Q: How does an antibody grip a surface where greasy leucines and tyrosines lie among charges of both signs? The target is a GIY-YIG nuclease family protein from Flavobacteriaceae: MPYCYILYSPSKNTYYTGFTQTDLTDRISKHNSGFYDKTYSSYCNDWTLYLSIECNDVNQAIKIEKHIKRMKSKVYITNLKKYPEMVDKLLDL

The starting antibody Fv, numbered sequentially along each chain, is: VH: QVQLQESGPGLVKPSETLSLTCAVSGHSRTRRSSDGWIRQPPGRGLEWIGSILNKRLTSTNPSLKSRATISVDTSKNQFSLKLNSVTAADTAVYYCARSITDFIWYVYWGQGTLVTVSS VL: DIQLTQSPSFLSASVGDRVTIICRASQGIDNNLAWYQQKPGKAPKLLIYAGDILQSGVPSRFSGSGSGTEFTLTISSLQPEDFATYYCQQNLGSPFTFGQGTKVEIK

Backbone model:
């Protein structure tokens, strides 16, 4: 099941956006263990799930991930939780 | 109308496993639903136990030291809590709850069920 | 863990009073806060989500404000049915903690 996901690090007060076709819990554990060394996600080891968006296919997950990353905005990311219709619009891309 | 109903034994012996099921009617689980368990010891505040999103992504309160497992049965529109190795400190009213978005805003709640841990 | 501390823990007020309850987070949580009302013997009921959005079916005398580390629930004119305990909850990061609660008693 493909997902676009956003992680939050309490210690660094920062967000990370990614996608996966595999188990999202396992993916988060790998981020926290430094498995993806030399990525932005390796900056933190206390990632928690902020938001997950279940997608119909991997291409949708990639499109949504790229869109969120392109915005480069903490305000945009926090608004995704505040306004569910924003997630609905992303699923229509 | 959406209804959630907790079921399971009201009395559990120390060291055993507390097991509860929440049956949901009037709202089908969507891929954007998060199902959760919250407990409240008698006369005390609310404690988030854990939640499950998208059938597989679980998160549980570290204060429970990995004793809690949450699962979902989509075909029955049910979700469950197992809490291992219980003690008297686990005596509480247990609530099941469901969000209607990707977030943990619990819109639908069960009526609660008291589980007493006692010999 | 993100700690939420409510103030006051208990208050007594008259019908018609303006009541204010504060929830303070141990770190910035932007707008990731909800308020619930719980009457004796009942499950909690969602009042406010995302800091300031009123849940459908909740009377307009309830409002939420704040962001970051300090949030306020306001009841503009207290009614007899508002006797309850009020809880805040954050959903920024797991564990999704609750405040300790504020019991409002009508006098």
């Amino acid at each position: 099941m493909p997902y676009c996901y956003i992680l939050y690090s309490p210690s660094k007060n920062t967000y990370y956006t990614g996608f996966t076709q595999t188990d999202l819990t396992d993916r988060i554990s790998k981020h926290n263990s430094g498995f993806y060394d030399k990525t932005y996600s390796s900056y933190c080891n206390d990632w928690t799930l902020y938001l997950s968006i279940e997608c119909n296919d991997v291409n949708q997950a990639i499109k949504i991930e790229k869109h969120i990353k392109r915005m480069k905005s903490k305000v945009y990311i926090t608004n995704l939780k505040k306004y569910p219709e924003m997630v609905d619009k992303l699923l229509d891309l | 109308q959406v209804q959630l109903q907790e079921s399971g034994p009201g009395l559990v012996k120390p060291s055993e496993t507390l097991s509860l099921t929440c049956a949901v009617s009037g709202h089908s689980r969507t891929r954007r639903s998060s199902d959760g368990w919250i407990r409240q010891p008698p006369g005390r505040g609310l404690e988030w136990i854990g939640s499950i999103l998208n059938k597989r992504l679980t998160s549980t309160n570290p204060s429970l030291k990995s004793r809690a497992t949450i699962s979902v049965d989509t075909s029955k529109n049910q979700f469950s809590l197992k809490l291992n190795s219980v003690t008297a400190a686990d005596t509480a009213v247990y609530y099941c709850a469901r969000s209607i978005t990707d977030f943990i805003w619990y819109v639908y709640w069960g009526q609660g069920t008291l589980v007493t841990v006692s010999s | 863990d993100i700690q939420l501390t409510q103030s006051p823990s208990f208050l007594s007020a008259s019908v018609g009073d303006r009541v204010t309850i504060i929830c303070r987070a141990s770190q910035g949580i932007d707008n990731n806060l909800a308020w619930y009302q719980q009457k004796p013997g009942k499950a909690p009921k969602l009042l406010i989500y995302a800091g300031d959005i009123l849940q459908s079916g909740v009377p307009s005398r309830f409002s939420g404000s704040g962001s970051g580390t300090e949030f306020t629930l306001t009841i503009s004119s207290l009614q007899p049915e508002d006797f309850a305990t009020y809880y805040c909850q954050q959903n920024l990061g797991s564990p999704f903690t609750f405040g300790q609660g504020t019991k409002v008693e009508i006098k």

A: It has to cover nonpolar patches while finding partners for any polar groups it buries. Every structure and outcome here is a computed prediction, untested by experiment.

Q: The first round makes heavy-chain R to H at position 32 and F to D at position 103, plus light-chain F to Y at position 96. How does that rank against the start?

A: The start has no reliable placement on the target, so its contacts are unknown. The variant is predicted to rank lower, and is too uncertainly placed to show why.

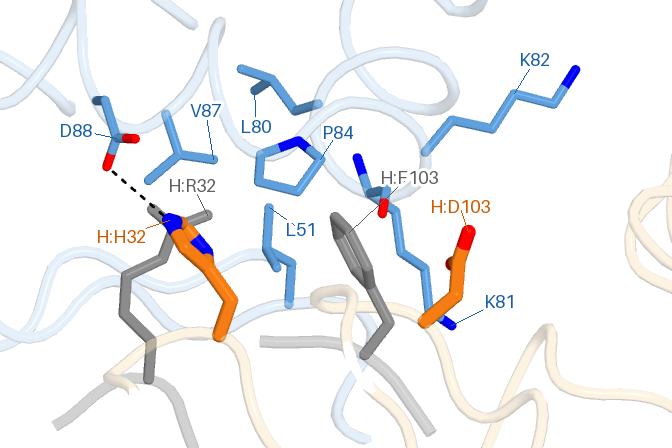
Heavy-chain R to H at position 32 and F to D at position 103 near target K81, P84 and D88, with old side chains gray, new ones orange and target residues blue. These views use one predicted model apiece and draw its polar contacts as dashes; some don't hold up in repeat predictions, and the text doesn't count them.

Q: Would light-chain A to W at position 50, in CDR-L2, hold the target more firmly?

A: No, the predicted hold is weaker. Neither version settles into a pose that could explain it.

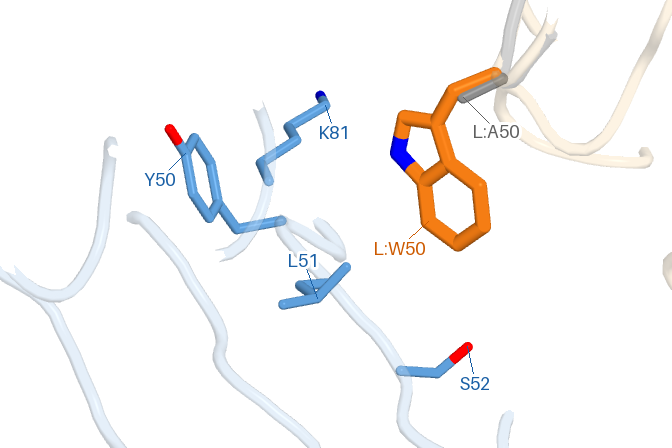
Light-chain A to W at position 50 near target Y50 and K81, with the old binder laid onto the new pose.

Q: Should heavy-chain R to N at position 32, in CDR-H1, be avoided?

A: Yes, predicted binding drops, again without trustworthy contacts. The start remains the best design so far.

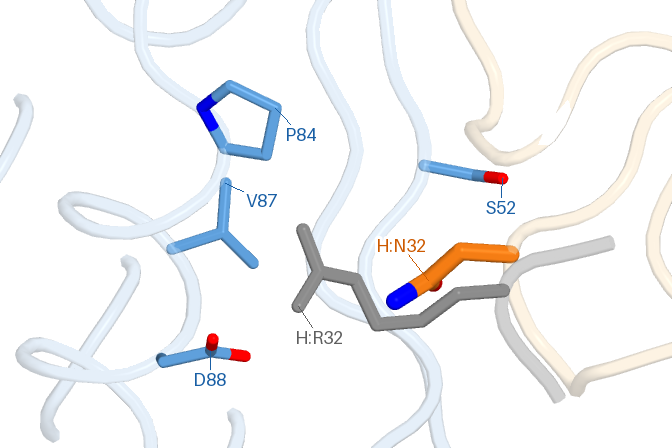
Heavy-chain R to N at position 32 near target V87 and D88.

Q: Should I worry about light-chain I to R at position 53, in CDR-L2?

A: No, it is expected to enhance binding, and it is kept. A credible pose appears, with the arginine hydrogen-bonding to the backbone of target K82 and resting against K82 and Y83. Its long, polar side chain probably supplies an anchor that isoleucine cannot.

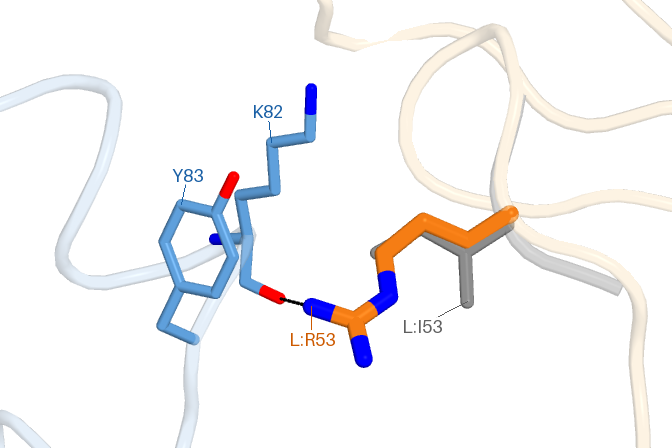
Light-chain I to R at position 53 near target K82 and Y83.

Q: Next come heavy-chain L to G at position 53, L to N at position 57 and F to L at position 103. Is binding tighter?

A: In CDR-H2, L53 grazes target L49 and S52, and L57 lies against target L24 and L49; in CDR-H3, F103 leans on target K81. Predicted binding is far weaker, and the pose becomes uncertain. Losing nonpolar surface may be responsible, though no single substitution can be blamed.

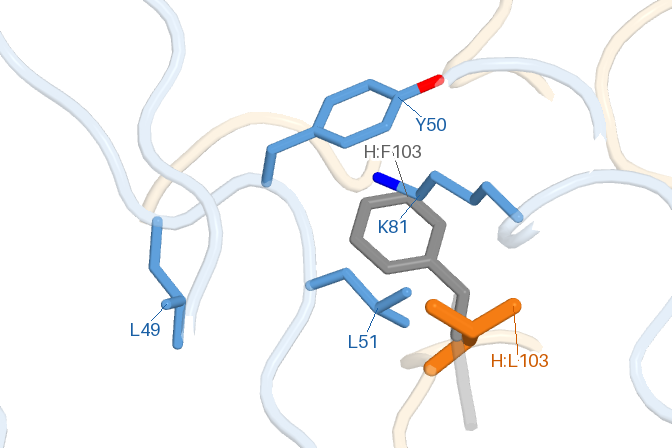
Heavy-chain F to L at position 103 near target L51 and K81.

Q: Heavy-chain R replaces that same neighbor of target K81 in the next round. Does F to R at position 103 preserve, improve or reduce binding?

A: It greatly reduces predicted binding and leaves no dependable pose. This design may rely on the ring's packing.

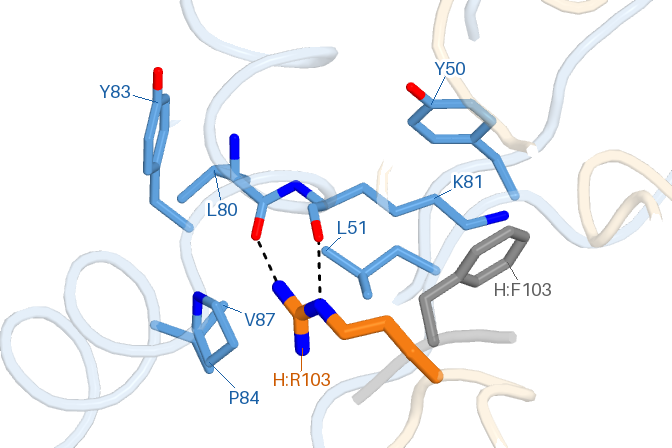
Heavy-chain F to R at position 103 near target L80, K81 and P84.

Q: How does heavy-chain K to N at position 55 rank when combined with light-chain D to N at position 30 and N to S at position 31?

A: Heavy-chain K55 has no lasting contact; in CDR-L1, D30 hydrogen-bonds to target Y15 and touches T78, while N31 meets target K82. The variant is predicted to rank above the best design so far and replaces it.

Light-chain N30 keeps both contacts, S31 only brushes target K82, and heavy-chain N55 stays free. The backbone of heavy-chain N54 gains a hydrogen bond to target Y3, heavy-chain F103 reaches target L51, and heavy-chain R32 loses its bond to the target P84 backbone. The interface may be resettling, but the credit cannot be divided.

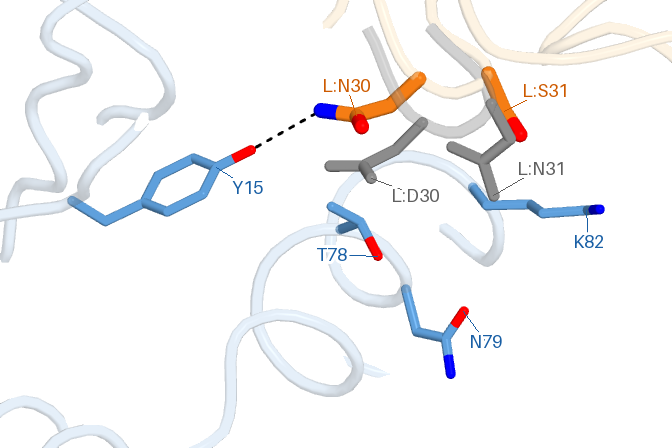
Light-chain D to N at position 30 and N to S at position 31 near target Y15, T78 and K82.

Q: On this new background, would heavy-chain F to R at position 103 hold more firmly?

A: The ring now sits among target L51, L80, K81 and P84. The modelled hold is less firm with arginine. It hydrogen-bonds to the target L80 and K81 backbones but leaves L51, and heavy-chain N54 loses its bond to target Y3. The gains, including packing by heavy-chain W105, apparently do not cover the losses.

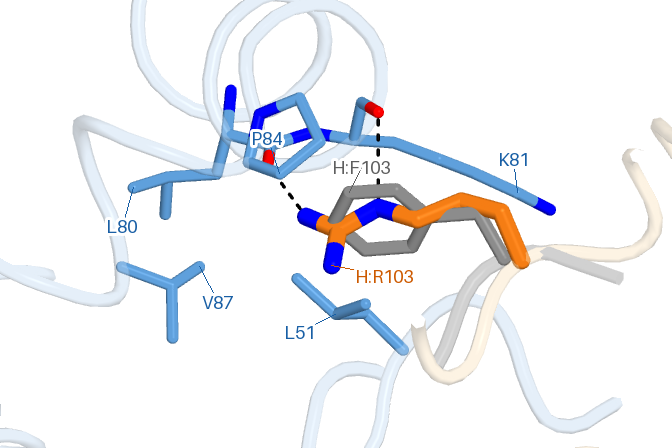
Heavy-chain F to R at position 103 near target L51, L80 and K81.

Q: Is light-chain R to E at position 53 one to avoid?

A: The arginine bonds to the target K82 backbone, touches Y83 and now forms a salt bridge with E85. Predicted binding drops sharply with glutamate, and no clear pose survives. It cannot donate that hydrogen bond and probably repels target E85.

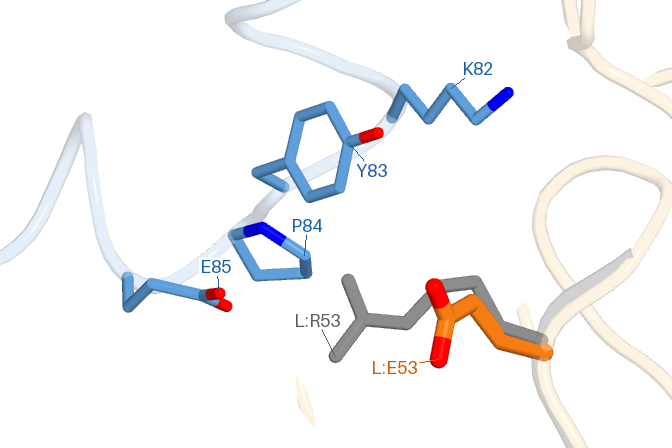
Light-chain R to E at position 53 near target K82 and E85, with the variant laid onto the earlier pose.

Q: Could light-chain L to F at position 92, in CDR-L3, spoil binding?

A: The leucine rests against target Y8 and Y50. Phenylalanine is predicted to enhance binding greatly and is carried forward. It keeps both contacts while its backbone hydrogen-bonds to target K81, which light-chain N32 now touches too; heavy-chain N54 loses its bond to target Y3. The ring likely fits the tyrosines better and helps seat the loop.

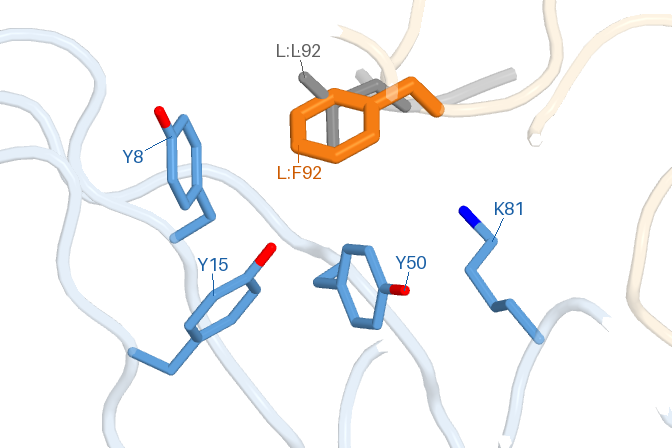
Light-chain L to F at position 92 near target Y8, Y50 and K81.

Q: Does binding tighten with heavy-chain R to S at position 31 and L to N at position 57, plus light-chain F to I at position 92?

A: Heavy-chain R31 lies against target E54 and hydrogen-bonds to N56, heavy-chain L57 touches target L24, and light-chain F92 has the contacts just described. Computed binding is much weaker. Serine loses the bond to target N56, asparagine still touches L24, and isoleucine keeps the tyrosines but loses the backbone bond to K81. These losses plausibly outweigh new hydrogen bonds elsewhere.

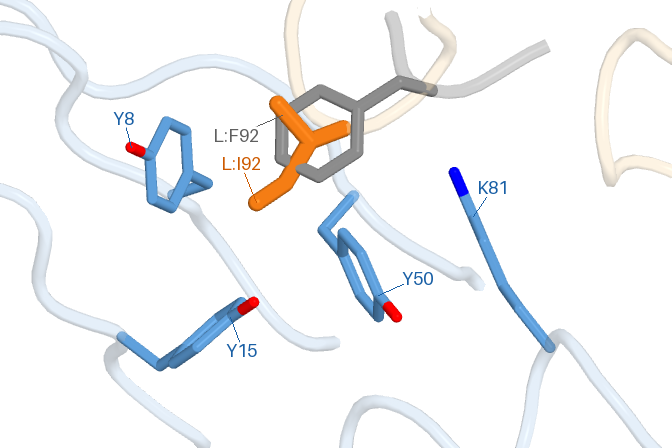
Light-chain F to I at position 92 near target Y8, Y50 and K81.

Q: What happens to binding after heavy-chain R to Y at position 32 and N to H at position 55, with light-chain N to L at position 30?

A: Heavy-chain R32 touches target V87 and pairs with D88, heavy-chain N55 skims target E54, and light-chain N30 bonds to target Y15 and touches T78. Predicted binding is greatly reduced, with no reliable pose. Removing both a salt bridge and a hydrogen bond could explain it.

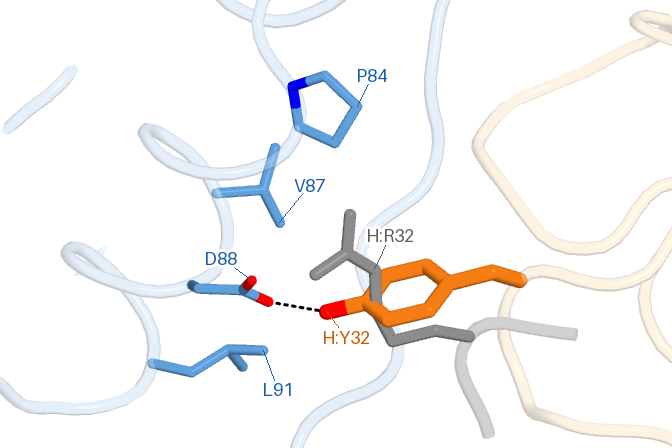
Heavy-chain R to Y at position 32 near target V87 and D88.

Q: Where does heavy-chain R to S at position 32 rank, together with light-chain D to Q at position 52 and N to V at position 91?

A: Heavy-chain R32 and light-chain D52 form salt bridges with target D88 and K82 respectively, and the light-chain N91 backbone bonds to target K81. The prediction falls far below the best design so far, and placement becomes doubtful, perhaps because both charge pairs are removed.

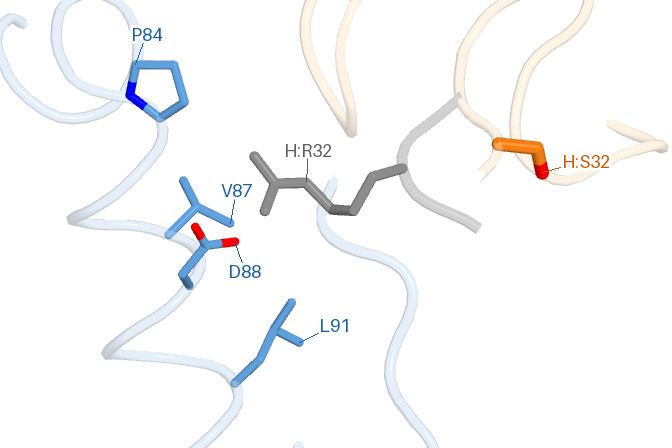
Heavy-chain R to S at position 32 near target V87 and D88, with the variant laid onto the earlier pose.

Q: Would heavy-chain L to Y at position 57, which touches target L24, give a firmer hold?

A: No, the predicted hold is about the same, so leucine stays. Tyrosine reaches target T25, I28 and L49 instead, while heavy-chain R56 and F103 let go of target M1 and V87 respectively. The gains and losses seem to cancel.

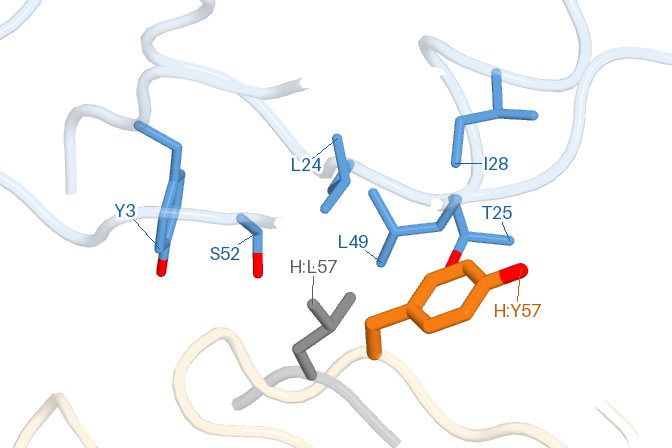
Heavy-chain L to Y at position 57 near target L24, T25, I28 and L49.

Q: Should light-chain S to D at position 94, in CDR-L3, be avoided?

A: The serine makes no consistent contact. The substitution is predicted to be neutral and is not kept. Aspartate finds no partner either, which probably explains the indifference.

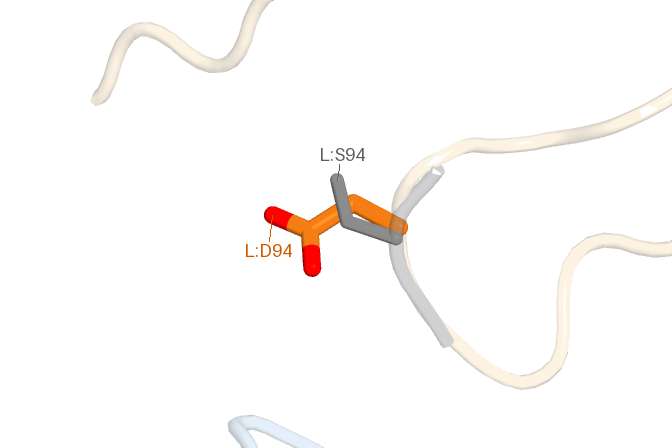
Light-chain S to D at position 94, with no target residue close enough to draw.

Q: Should I be concerned about light-chain N to L at position 91, whose backbone bonds to target K81?

A: Yes, binding is predicted to worsen. That bond persists, light-chain N32 gains one to target Y50, and heavy-chain F103 slips off target V87. These contacts do not clearly explain the decline.

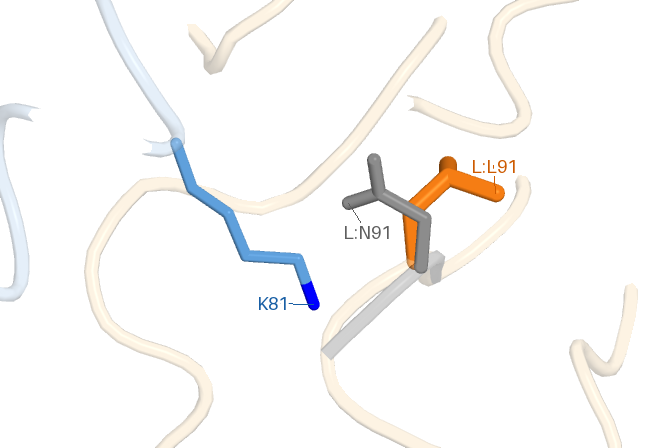
Light-chain N to L at position 91 near target K81.

Q: Does heavy-chain R to G at position 32, the partner of target V87 and D88, bind more tightly?

A: No, modelled binding is far weaker. Glycine loses both contacts and only grazes target E54, and neighboring heavy-chain R31 loses its bond to target N56. This lone substitution suggests that arginine's charge and reach matter, although glycine may also loosen the loop.

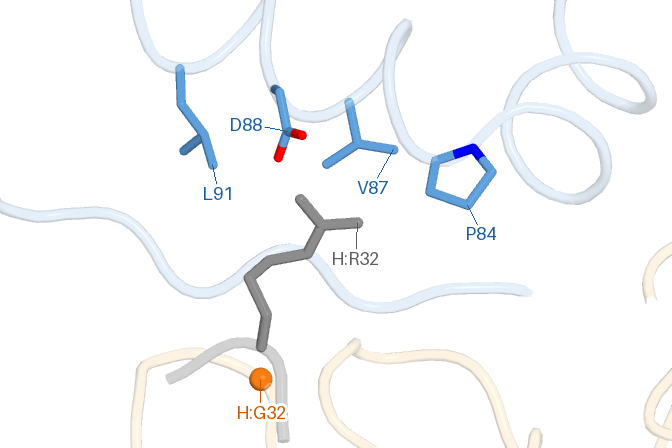
Heavy-chain R to G at position 32 near target V87 and D88.

Q: Is binding preserved, improved or reduced by heavy-chain F to R at position 103 and W to Y at position 105, with light-chain N to D at position 32?

A: Heavy-chain F103 nestles among target L51, L80, K81, P84 and V87, heavy-chain W105 brushes target K81 and P84, and light-chain N32 leans on target K81. Predicted binding improves, and all three substitutions are kept.

The arginine hydrogen-bonds to the target L80 and K81 backbones, and the tyrosine just reaches P84. The aspartate forms a salt bridge with target K81 and, along with light-chain N30, bonds to target Y50. Since arginine alone fares worse on earlier backgrounds, its companions may compensate, but neither is tested separately.

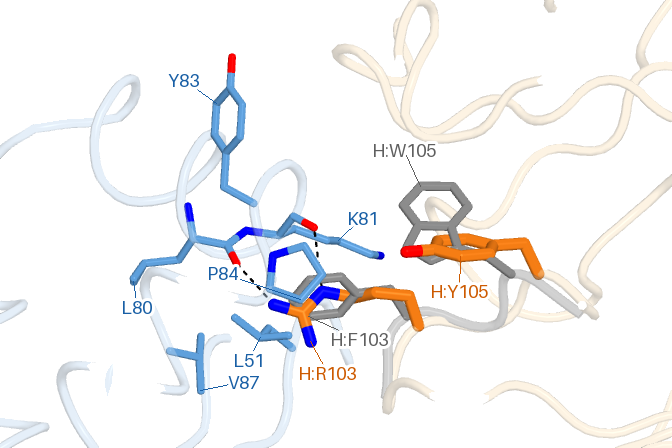
Heavy-chain F to R at position 103 and W to Y at position 105 near target L80, K81 and P84.

Q: Which design is best overall?

A: That last one, with a confidently modelled interface and far better predicted binding than the start: VH: QVQLQESGPGLVKPSETLSLTCAVSGHSRTRRSSDGWIRQPPGRGLEWIGSILNNRLTSTNPSLKSRATISVDTSKNQFSLKLNSVTAADTAVYYCARSITDRIYYVYWGQGTLVTVSS VL: DIQLTQSPSFLSASVGDRVTIICRASQGINSDLAWYQQKPGKAPKLLIYAGDRLQSGVPSRFSGSGSGTEFTLTISSLQPEDFATYYCQQNFGSPFTFGQGTKVEIK

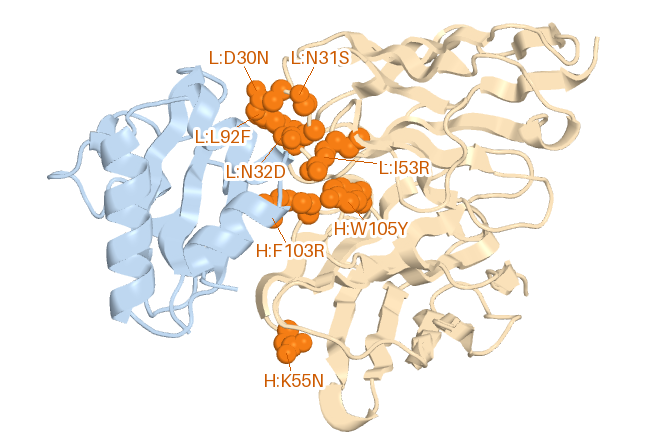
The whole final complex, with the target pale blue, the binder pale orange and side chains that differ from the start as orange spheres.

Q: So what does this target want from a binder?

A: The predictions favor matched charges along the target's helical stretch from K81 to D88. Arginines at light-chain 53 and heavy-chain 32 meet target E85 and D88, and single substitutions support both. Aspartates at light-chain 32 and 52 meet target K81 and K82, though their evidence comes from combined substitutions.

They also favor an aromatic ring at light-chain 92 against target Y8 and Y50, and asparagine at light-chain 91. Hydrogen-bonding side chains at light-chain 30 and heavy-chain 31 appear useful, and heavy-chain 57 accepts leucine or tyrosine.

They argue against reversing the charge at light-chain 53, giving up the arginine at heavy-chain 32, or stripping several nonpolar heavy-chain contacts at once. At heavy-chain 103, arginine comes out ahead of phenylalanine only in the company of heavy-chain Y105 and light-chain D32, so a side chain is best judged together with its surroundings.